A glutamate on a strand of translation initiation factor IF-3 from Eubacteriales set its negative charge right beside a lysine, in the site faced by an antibody Fv. The target sequence may represent just one domain of the protein.

Target: MIIKEQQINEQIRDKEIRLIGEEGEQLGIMSAKDAQNLASSKNLDLVKISPNSNPPVCKIMDYGKYKYEIAKKEKESKKNKKSYL

Starting antibody: VH: DVQLQESGPSLVKPSQTLSLTCSVTGDSDGDFAVSWIRKFPGNRLEYMGYVNSDGTAYYNPSLKSRISITRDTSKNQYYLDLNSVTTEDTATYYCANLNGFYWGQGTLVTVSA VL: DIVLTQSPATLSVTPGNSVSLSCRASQSIGKVLHWYQQKSHESPRLLIKFATELESGIPSRFSGSGSGTDFTLSINSVETEDFGMYFCQQNLELPLTFGGGTKLEIK

Structure prediction before any mutation:
Amino acid sequence: MIIKEQQINEQIRDKEIRLIGEEGEQLGIMSAKDAQNLASSKNLDLVKISPNSNPPVCKIMDYGKYKYEIAKKEKESKKNKKSYL
Amino acid sequence: DVQLQESGPSLVKPSQTLSLTCSVTGDSDGDFAVSWIRKFPGNRLEYMGYVNSDGTAYYNPSLKSRISITRDTSKNQYYLDLNSVTTEDTATYYCANLNGFYWGQGTLVTVSA
Amino acid sequence: DIVLTQSPATLSVTPGNSVSLSCRASQSIGKVLHWYQQKSHESPRLLIKFATELESGIPSRFSGSGSGTDFTLSINSVETEDFGMYFCQQNLELPLTFGGGTKLEIK
Repeated sequence: MIIKEQQINEQIRDKEIRLIGEEGEQLGIMSAKDAQNLASSKNLDLVKISPNSNPPVCKIMDYGKYKYEIAKKEKESKKNKKSYL
Repeated sequence: DVQLQESGPSLVKPSQTLSLTCSVTGDSDGDFAVSWIRKFPGNRLEYMGYVNSDGTAYYNPSLKSRISITRDTSKNQYYLDLNSVTTEDTATYYCANLNGFYWGQGTLVTVSA
Repeated sequence: DIVLTQSPATLSVTPGNSVSLSCRASQSIGKVLHWYQQKSHESPRLLIKFATELESGIPSRFSGSGSGTDFTLSINSVETEDFGMYFCQQNLELPLTFGGGTKLEIK
């Protein structure tokens, strides 16, 4: 896969996770179901950010906004790299 | 709403296995993770462990050789087995969800010769 | 294990007065600290989650504060129904641990 995709929401198959809140606060160990309910109550996404941790780490965020910001940053990085050539 | 209810014997003899059942209602997708907690005489609470919806369990190291926590998805039931009990295992036993936001009513188990 | 130390062990109060209960963690747990009330012969009832968030259906006279290692449960104008045991619990690291409790009793 050329584009790195993170698992979100129902794509997360792990049954327990460590949750990070929107503001980066630790929310502790809970079931993925309880974490999803918390994210949904805020109209946000549950996003797996550290799949190799035990338990995996997930964060509550606006994933669409996050992906937009990442794509924008990559465009700017490629533009700057070309200007040195 | 999620509700939890413990059931099982109230009296167990030393050296036997304590076996309890937690029945969960209000969880229609079966993804509920269940913890077992006990309260000793004198009000000390001890986290025993949990089992998640795929059957993977965690056990408190203090109990690791004596404890088994399992589930039956078809019945939405969760089981605690504590082997080789002594009078020091006398406690009120609770089931709860993993983060502790929903608790059962608790059941007193006395271990006595 | 993360040790939670609650103080005082017993707190005697006349109804109508206000009290504060302390819970101290042996290491920083951020705000991953929950408060429970337990009356005789009942299961624990969640009061405050994540140190400060009042649980639905809990009277507004209950409030929580703190982060890191020092946490406080406050009850403004204690009512007779508030007497019982209060426990703090951390949910940051396994095994999950509880404080030793504070008994709130009528003076």

All structures and outcomes here came from a structural model, so they are plausible predictions that no experiment has checked. Numbering runs sequentially along each chain, not by an antibody scheme. Antibody residues are marked heavy or light, and all others belong to the target.

That glutamate was Glu16. In the starting design, heavy Asn52 hydrogen-bonded to it and heavy Tyr50 lay against it, while heavy Asp31 and heavy Asp29 formed salt bridges with Lys15 and Lys33. Heavy Leu98 and the light chain covered the stretch from Gln26 to Met30. Each candidate was built on the best design so far, called the reference, and compared with it.

## Candidate 1

Swapping heavy asparagine 52 to aspartate and light asparagine 91 to arginine made binding less likely, by the model. Heavy Asn52 had hydrogen-bonded to Glu16, and light Asn91 to the Ile29 backbone. The candidate could not be placed reliably. Aspartate may have repelled Glu16, but the arginine could also have been responsible.

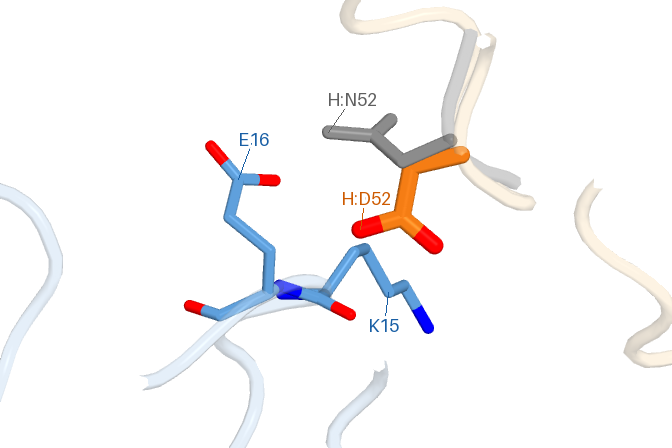
Heavy asparagine 52 to aspartate, overlaid on the reference pose by Lys15 and Glu16, with the old side chain gray, the new one orange and target residues blue. Here and below, any dashes link polar atoms that lie close in one sampled model; only those that persist from model to model count as bonds in the text.

## Candidate 2

Changing light asparagine 91 to glycine left the predicted chance of binding about level, and the reference stayed. The side-chain hydrogen bond to Ile29 disappeared, while the bond between the two backbones survived. The asparagine side chain therefore seemed dispensable.

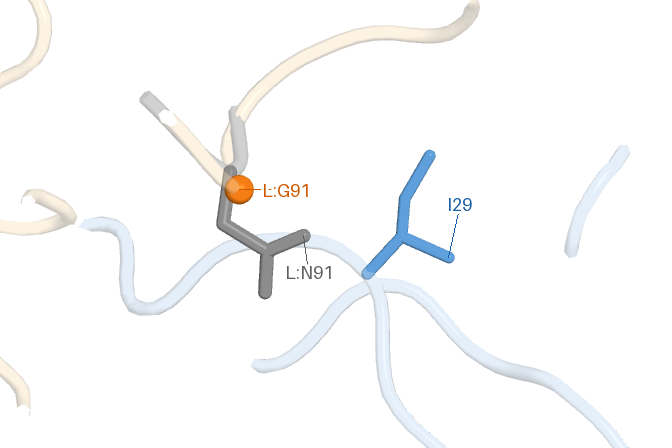
Light asparagine 91 to glycine, beside Ile29.

## Candidate 3

With heavy tyrosine 50 to arginine and light phenylalanine 50 to tryptophan, the model judged the antibody less likely to bind. The original rings had rested on Glu16 and Leu27, respectively. No dependable pose emerged, so the effects of the new charge and the larger ring could not be separated.

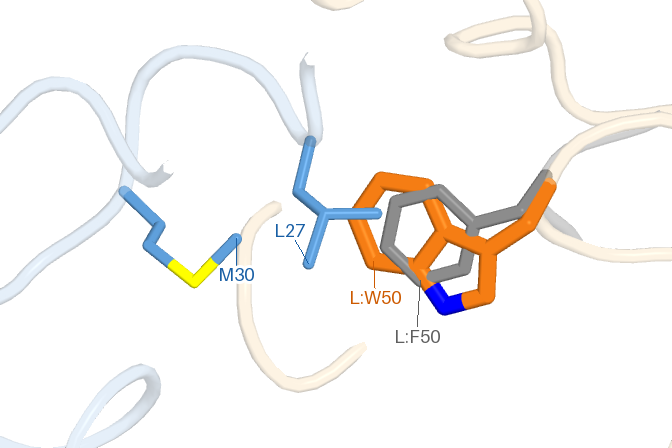
Light phenylalanine 50 to tryptophan, overlaid on the reference pose near Leu27 and Met30.

## Candidate 4

Heavy aspartate 29 to glutamate, together with heavy asparagine 52 to histidine, lowered the modelled likelihood of binding. The old residues had paired with Lys33 and Glu16, and the candidate's position was uncertain. Glutamate kept the charge but added length, and histidine replaced a small amide with a ring; either might have upset a polar contact.

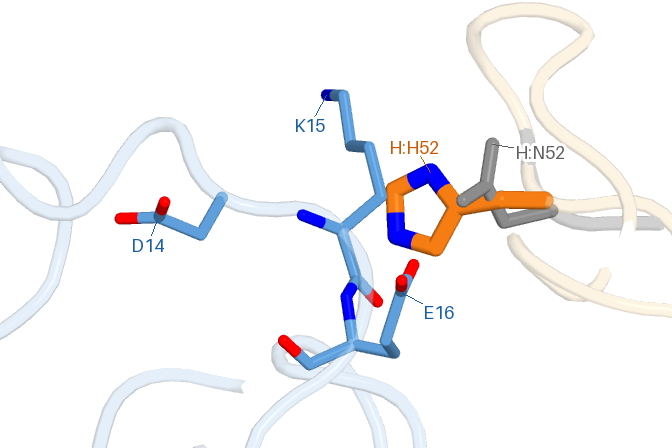
Heavy asparagine 52 to histidine, overlaid on the reference pose near Asp14, Lys15 and Glu16.

## Candidate 5

Heavy asparagine 97 to tyrosine and heavy leucine 98 to phenylalanine gave a design predicted to be less likely to bind. Heavy Asn97 had only grazed Asp34, whereas heavy Leu98 had nestled against Ile29 and Met30. The model found no convincing arrangement, perhaps because adjacent rings crowded this loop.

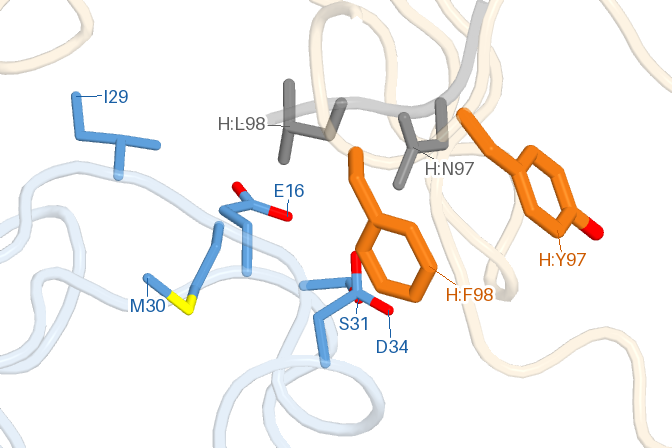
Heavy asparagine 97 to tyrosine and leucine 98 to phenylalanine, overlaid on the reference pose near Glu16, Ile29, Met30, Ser31 and Asp34.

## Candidate 6

After heavy aspartate 31 to asparagine and heavy leucine 98 to glutamate, binding looked less likely to the model. One swap removed the charge that had paired with Lys15, and the other put a charge where leucine had met nonpolar Ile29 and Met30. Both were plausible costs, but no trustworthy pose was available to confirm either.

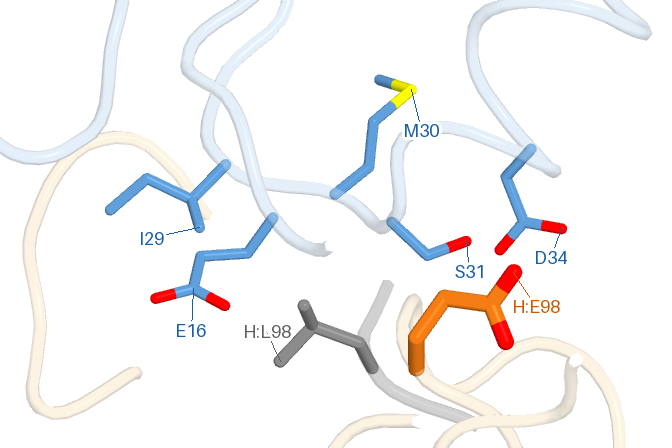
Heavy leucine 98 to glutamate, overlaid on the reference pose near Glu16, Ile29, Met30, Ser31 and Asp34.

## Candidate 7

Heavy alanine 33 to threonine made the antibody far more likely to bind, by the model, and this candidate became the reference. Alanine had made no lasting contact, whereas threonine hydrogen-bonded to Glu16. A small hydroxyl donor suits a carboxylate, and the gain apparently outweighed the loss of a hydrogen bond from the light Leu92 backbone to Arg18.

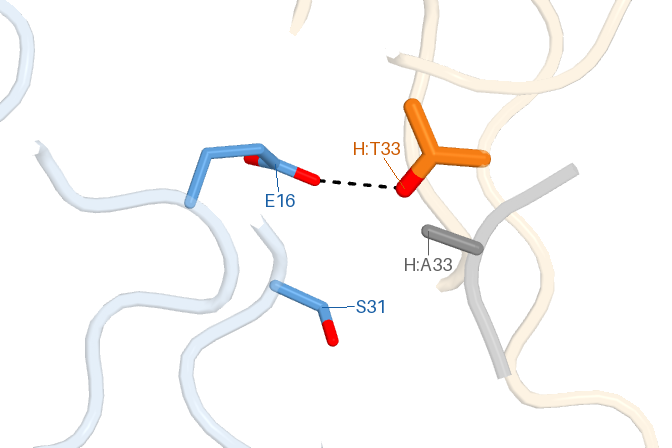
Heavy alanine 33 to threonine, near Glu16 and Ser31.

## Candidate 8

Swapping heavy glycine 100 to leucine and heavy phenylalanine 101 to tyrosine raised the predicted likelihood of binding, and both were carried forward. Neither position touched the target steadily before or after, so contacts did not explain the gain. An effect on the shape of their loop, CDR-H3, was one possibility.

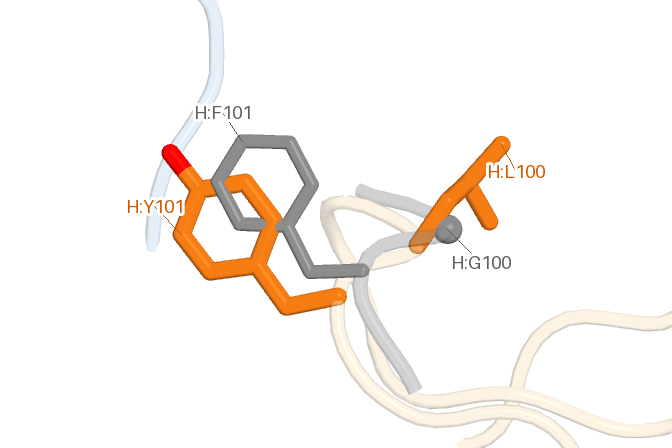
Heavy glycine 100 to leucine and phenylalanine 101 to tyrosine, with no target residue close enough to draw.

## Candidate 9

The model rated heavy aspartate 54 to isoleucine with light leucine 96 to aspartate as less likely to bind. Heavy Ile54 still leaned on Lys15, but without a complementary charge. Light Asp96 lost the leucine's faint contact with Ile29. Either change in polarity could have mattered, and neither was kept.

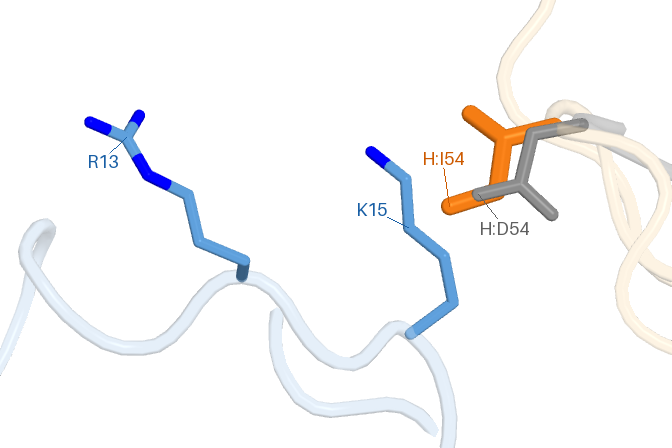
Heavy aspartate 54 to isoleucine, near Arg13 and Lys15.

## Candidate 10

Heavy threonine 56 to aspartate and light asparagine 91 to tyrosine made binding more likely in the model, giving a new reference. Light Tyr91 kept the backbone bond to Ile29 and traded the side-chain hydrogen bond for contact with Gly28, whose lack of a side chain leaves room for a ring. Heavy position 56 made no steady contact in either form, though an indirect contribution remained possible.

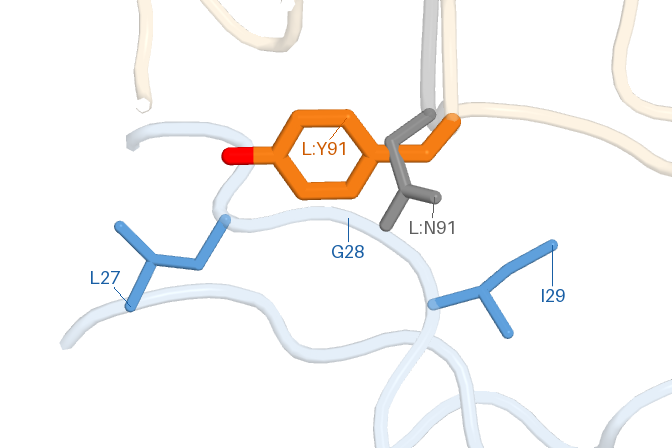
Light asparagine 91 to tyrosine, by Leu27, Gly28 and Ile29.

## Candidate 11

With heavy tyrosine 50 to glutamate alone, the predicted chance of binding fell sharply. The ring that had lain against Glu16 was gone, and the antibody had no reliable placement. Lost packing and repulsion between like charges were both reasonable explanations.

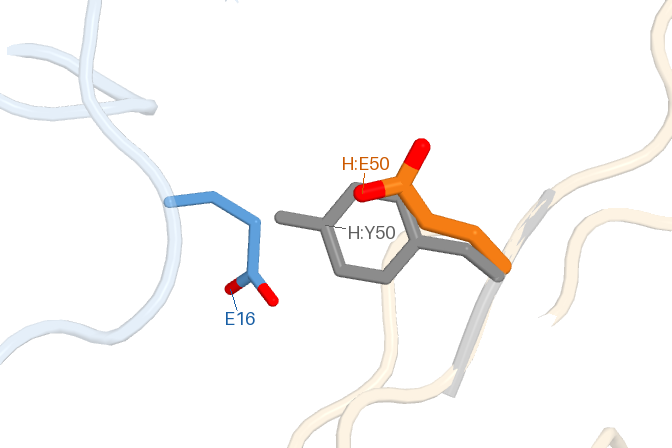
Heavy tyrosine 50 to glutamate, overlaid on the reference pose beside Glu16.

## Candidate 12

Heavy tyrosine 58 to leucine plus light tyrosine 91 to serine was less likely to bind, by the model. A marginal contact between heavy Tyr58 and Asn54 vanished. Light Ser91 held the backbone bond to Ile29 but no longer covered Gly28. This fitted a useful role for the ring, without isolating it.

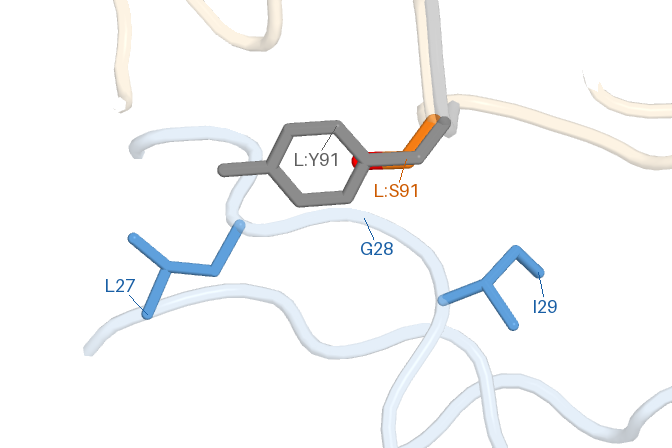
Light tyrosine 91 to serine, by Leu27, Gly28 and Ile29.

## Candidate 13

Heavy tyrosine 50 to arginine, now by itself, left the antibody much less likely to bind in the prediction. Arginine kept contact with Glu16 and even added a salt bridge, so the contacts did not account for the drop. Since both charges had fared badly here, the tyrosine's shape probably mattered more than charge pairing.

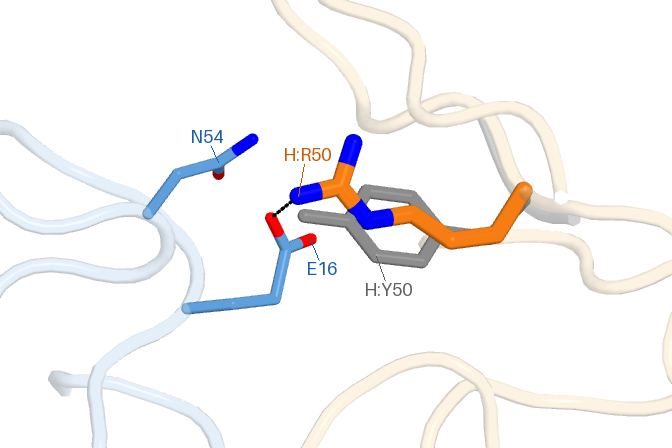
Heavy tyrosine 50 to arginine, near Glu16 and Asn54.

## Candidate 14

Modelled binding became far less likely with heavy leucine 98 to tyrosine. In the current reference the leucine sat against Glu16, Met30 and Ser31, and with tyrosine no credible pose remained. Alongside the earlier phenylalanine and glutamate candidates, this suggested a snug space suited to a moderate, nonpolar side chain.

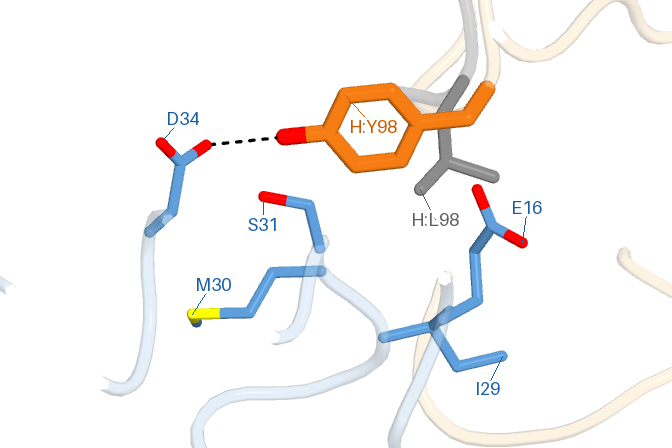
Heavy leucine 98 to tyrosine, overlaid on the reference pose near Glu16, Ile29, Met30, Ser31 and Asp34.

## Candidate 15

Heavy asparagine 99 to alanine, with light tyrosine 91 to asparagine, greatly reduced the computed likelihood of binding. The pose shifted. Heavy position 99, previously without steady contact, now touched Glu16 and Met30 and bonded to Glu16 through its backbone. Light Asn91 regained its side-chain bond to Ile29 but left Gly28 uncovered.

Heavy Tyr50 moved from Glu16 to hydrogen-bond with Asn54, heavy Thr33 lost Glu16, and heavy Asp31 lost Lys15. The new contacts apparently could not replace these, though which swap drove the shift was unresolved.

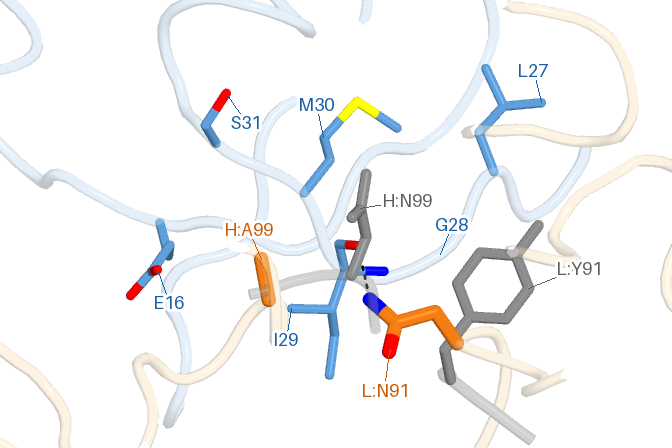
Light tyrosine 91 to asparagine and heavy asparagine 99 to alanine, with Glu16 and Leu27 through Ser31.

## Candidate 16

Light glutamate 93 to aspartate made the antibody neither clearly more nor less likely to bind, by the model, and was not kept. Both acids merely brushed Ile29, so length seemed unimportant at this peripheral position.

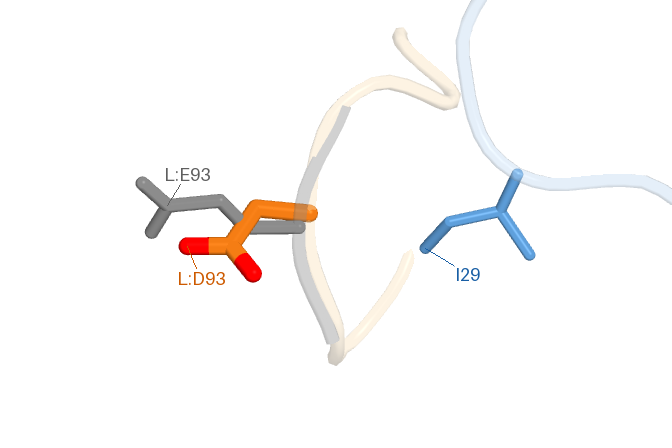
Light glutamate 93 to aspartate, near Ile29.

## Candidate 17

For heavy aspartate 29 to asparagine with light leucine 94 to tyrosine, the model made binding much less likely. Heavy Asn29 lost the salt bridge to Lys33, while light Tyr94 touched Ile29 and Pro55 just as leucine had. The missing charge was the more visible explanation, but the ring's bulk could have contributed.

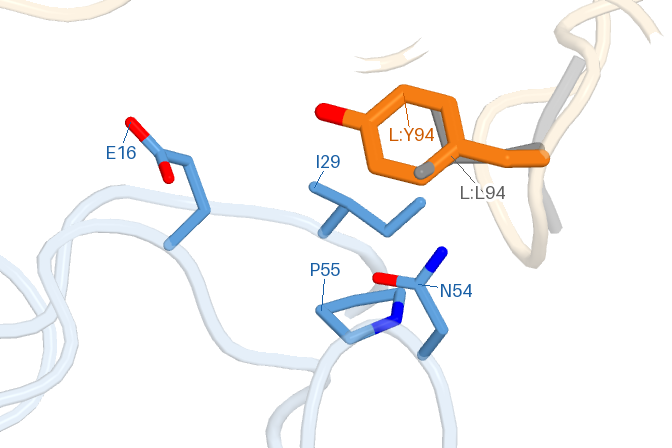
Light leucine 94 to tyrosine, near Glu16, Ile29, Asn54 and Pro55.

## What the predictions favored

The best design was candidate 10, which had a confidently modelled interface and was predicted to be far more likely to bind than the start. It carried heavy Thr33, Asp56, Leu100 and Tyr101, and light Tyr91.

Final antibody: VH: DVQLQESGPSLVKPSQTLSLTCSVTGDSDGDFTVSWIRKFPGNRLEYMGYVNSDGDAYYNPSLKSRISITRDTSKNQYYLDLNSVTTEDTATYYCANLNLYYWGQGTLVTVSA VL: DIVLTQSPATLSVTPGNSVSLSCRASQSIGKVLHWYQQKSHESPRLLIKFATELESGIPSRFSGSGSGTDFTLSINSVETEDFGMYFCQQYLELPLTFGGGTKLEIK

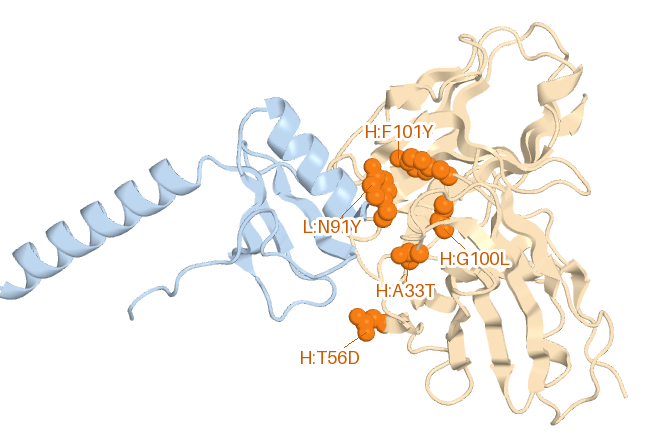
The whole final complex, with the target pale blue, the antibody pale orange and side chains that differ from the start as orange spheres.

The predictions favored neutral partners around Glu16: hydrogen-bond donors at heavy Thr33 and Asn52, the ring of heavy Tyr50, and heavy Leu98, which also reached Met30 and Ser31. The threonine was the only gain traced to a single swap. Acids suited the lysines, with heavy Asp31 and Asp54 at Lys15 and heavy Asp29 at Lys33, although these were only changed alongside other swaps.

The Gln26 to Ile29 stretch was best matched by nonpolar and aromatic side chains at light Val32, Phe50, Leu92 and Leu94, with light Tyr91 over Gly28 and bonded backbone to backbone with Ile29. The model argued most clearly against either charge at heavy 50 and tyrosine at heavy 98, and more tentatively against removing the acids or shifting the pose away from the Lys15 and Glu16 contacts.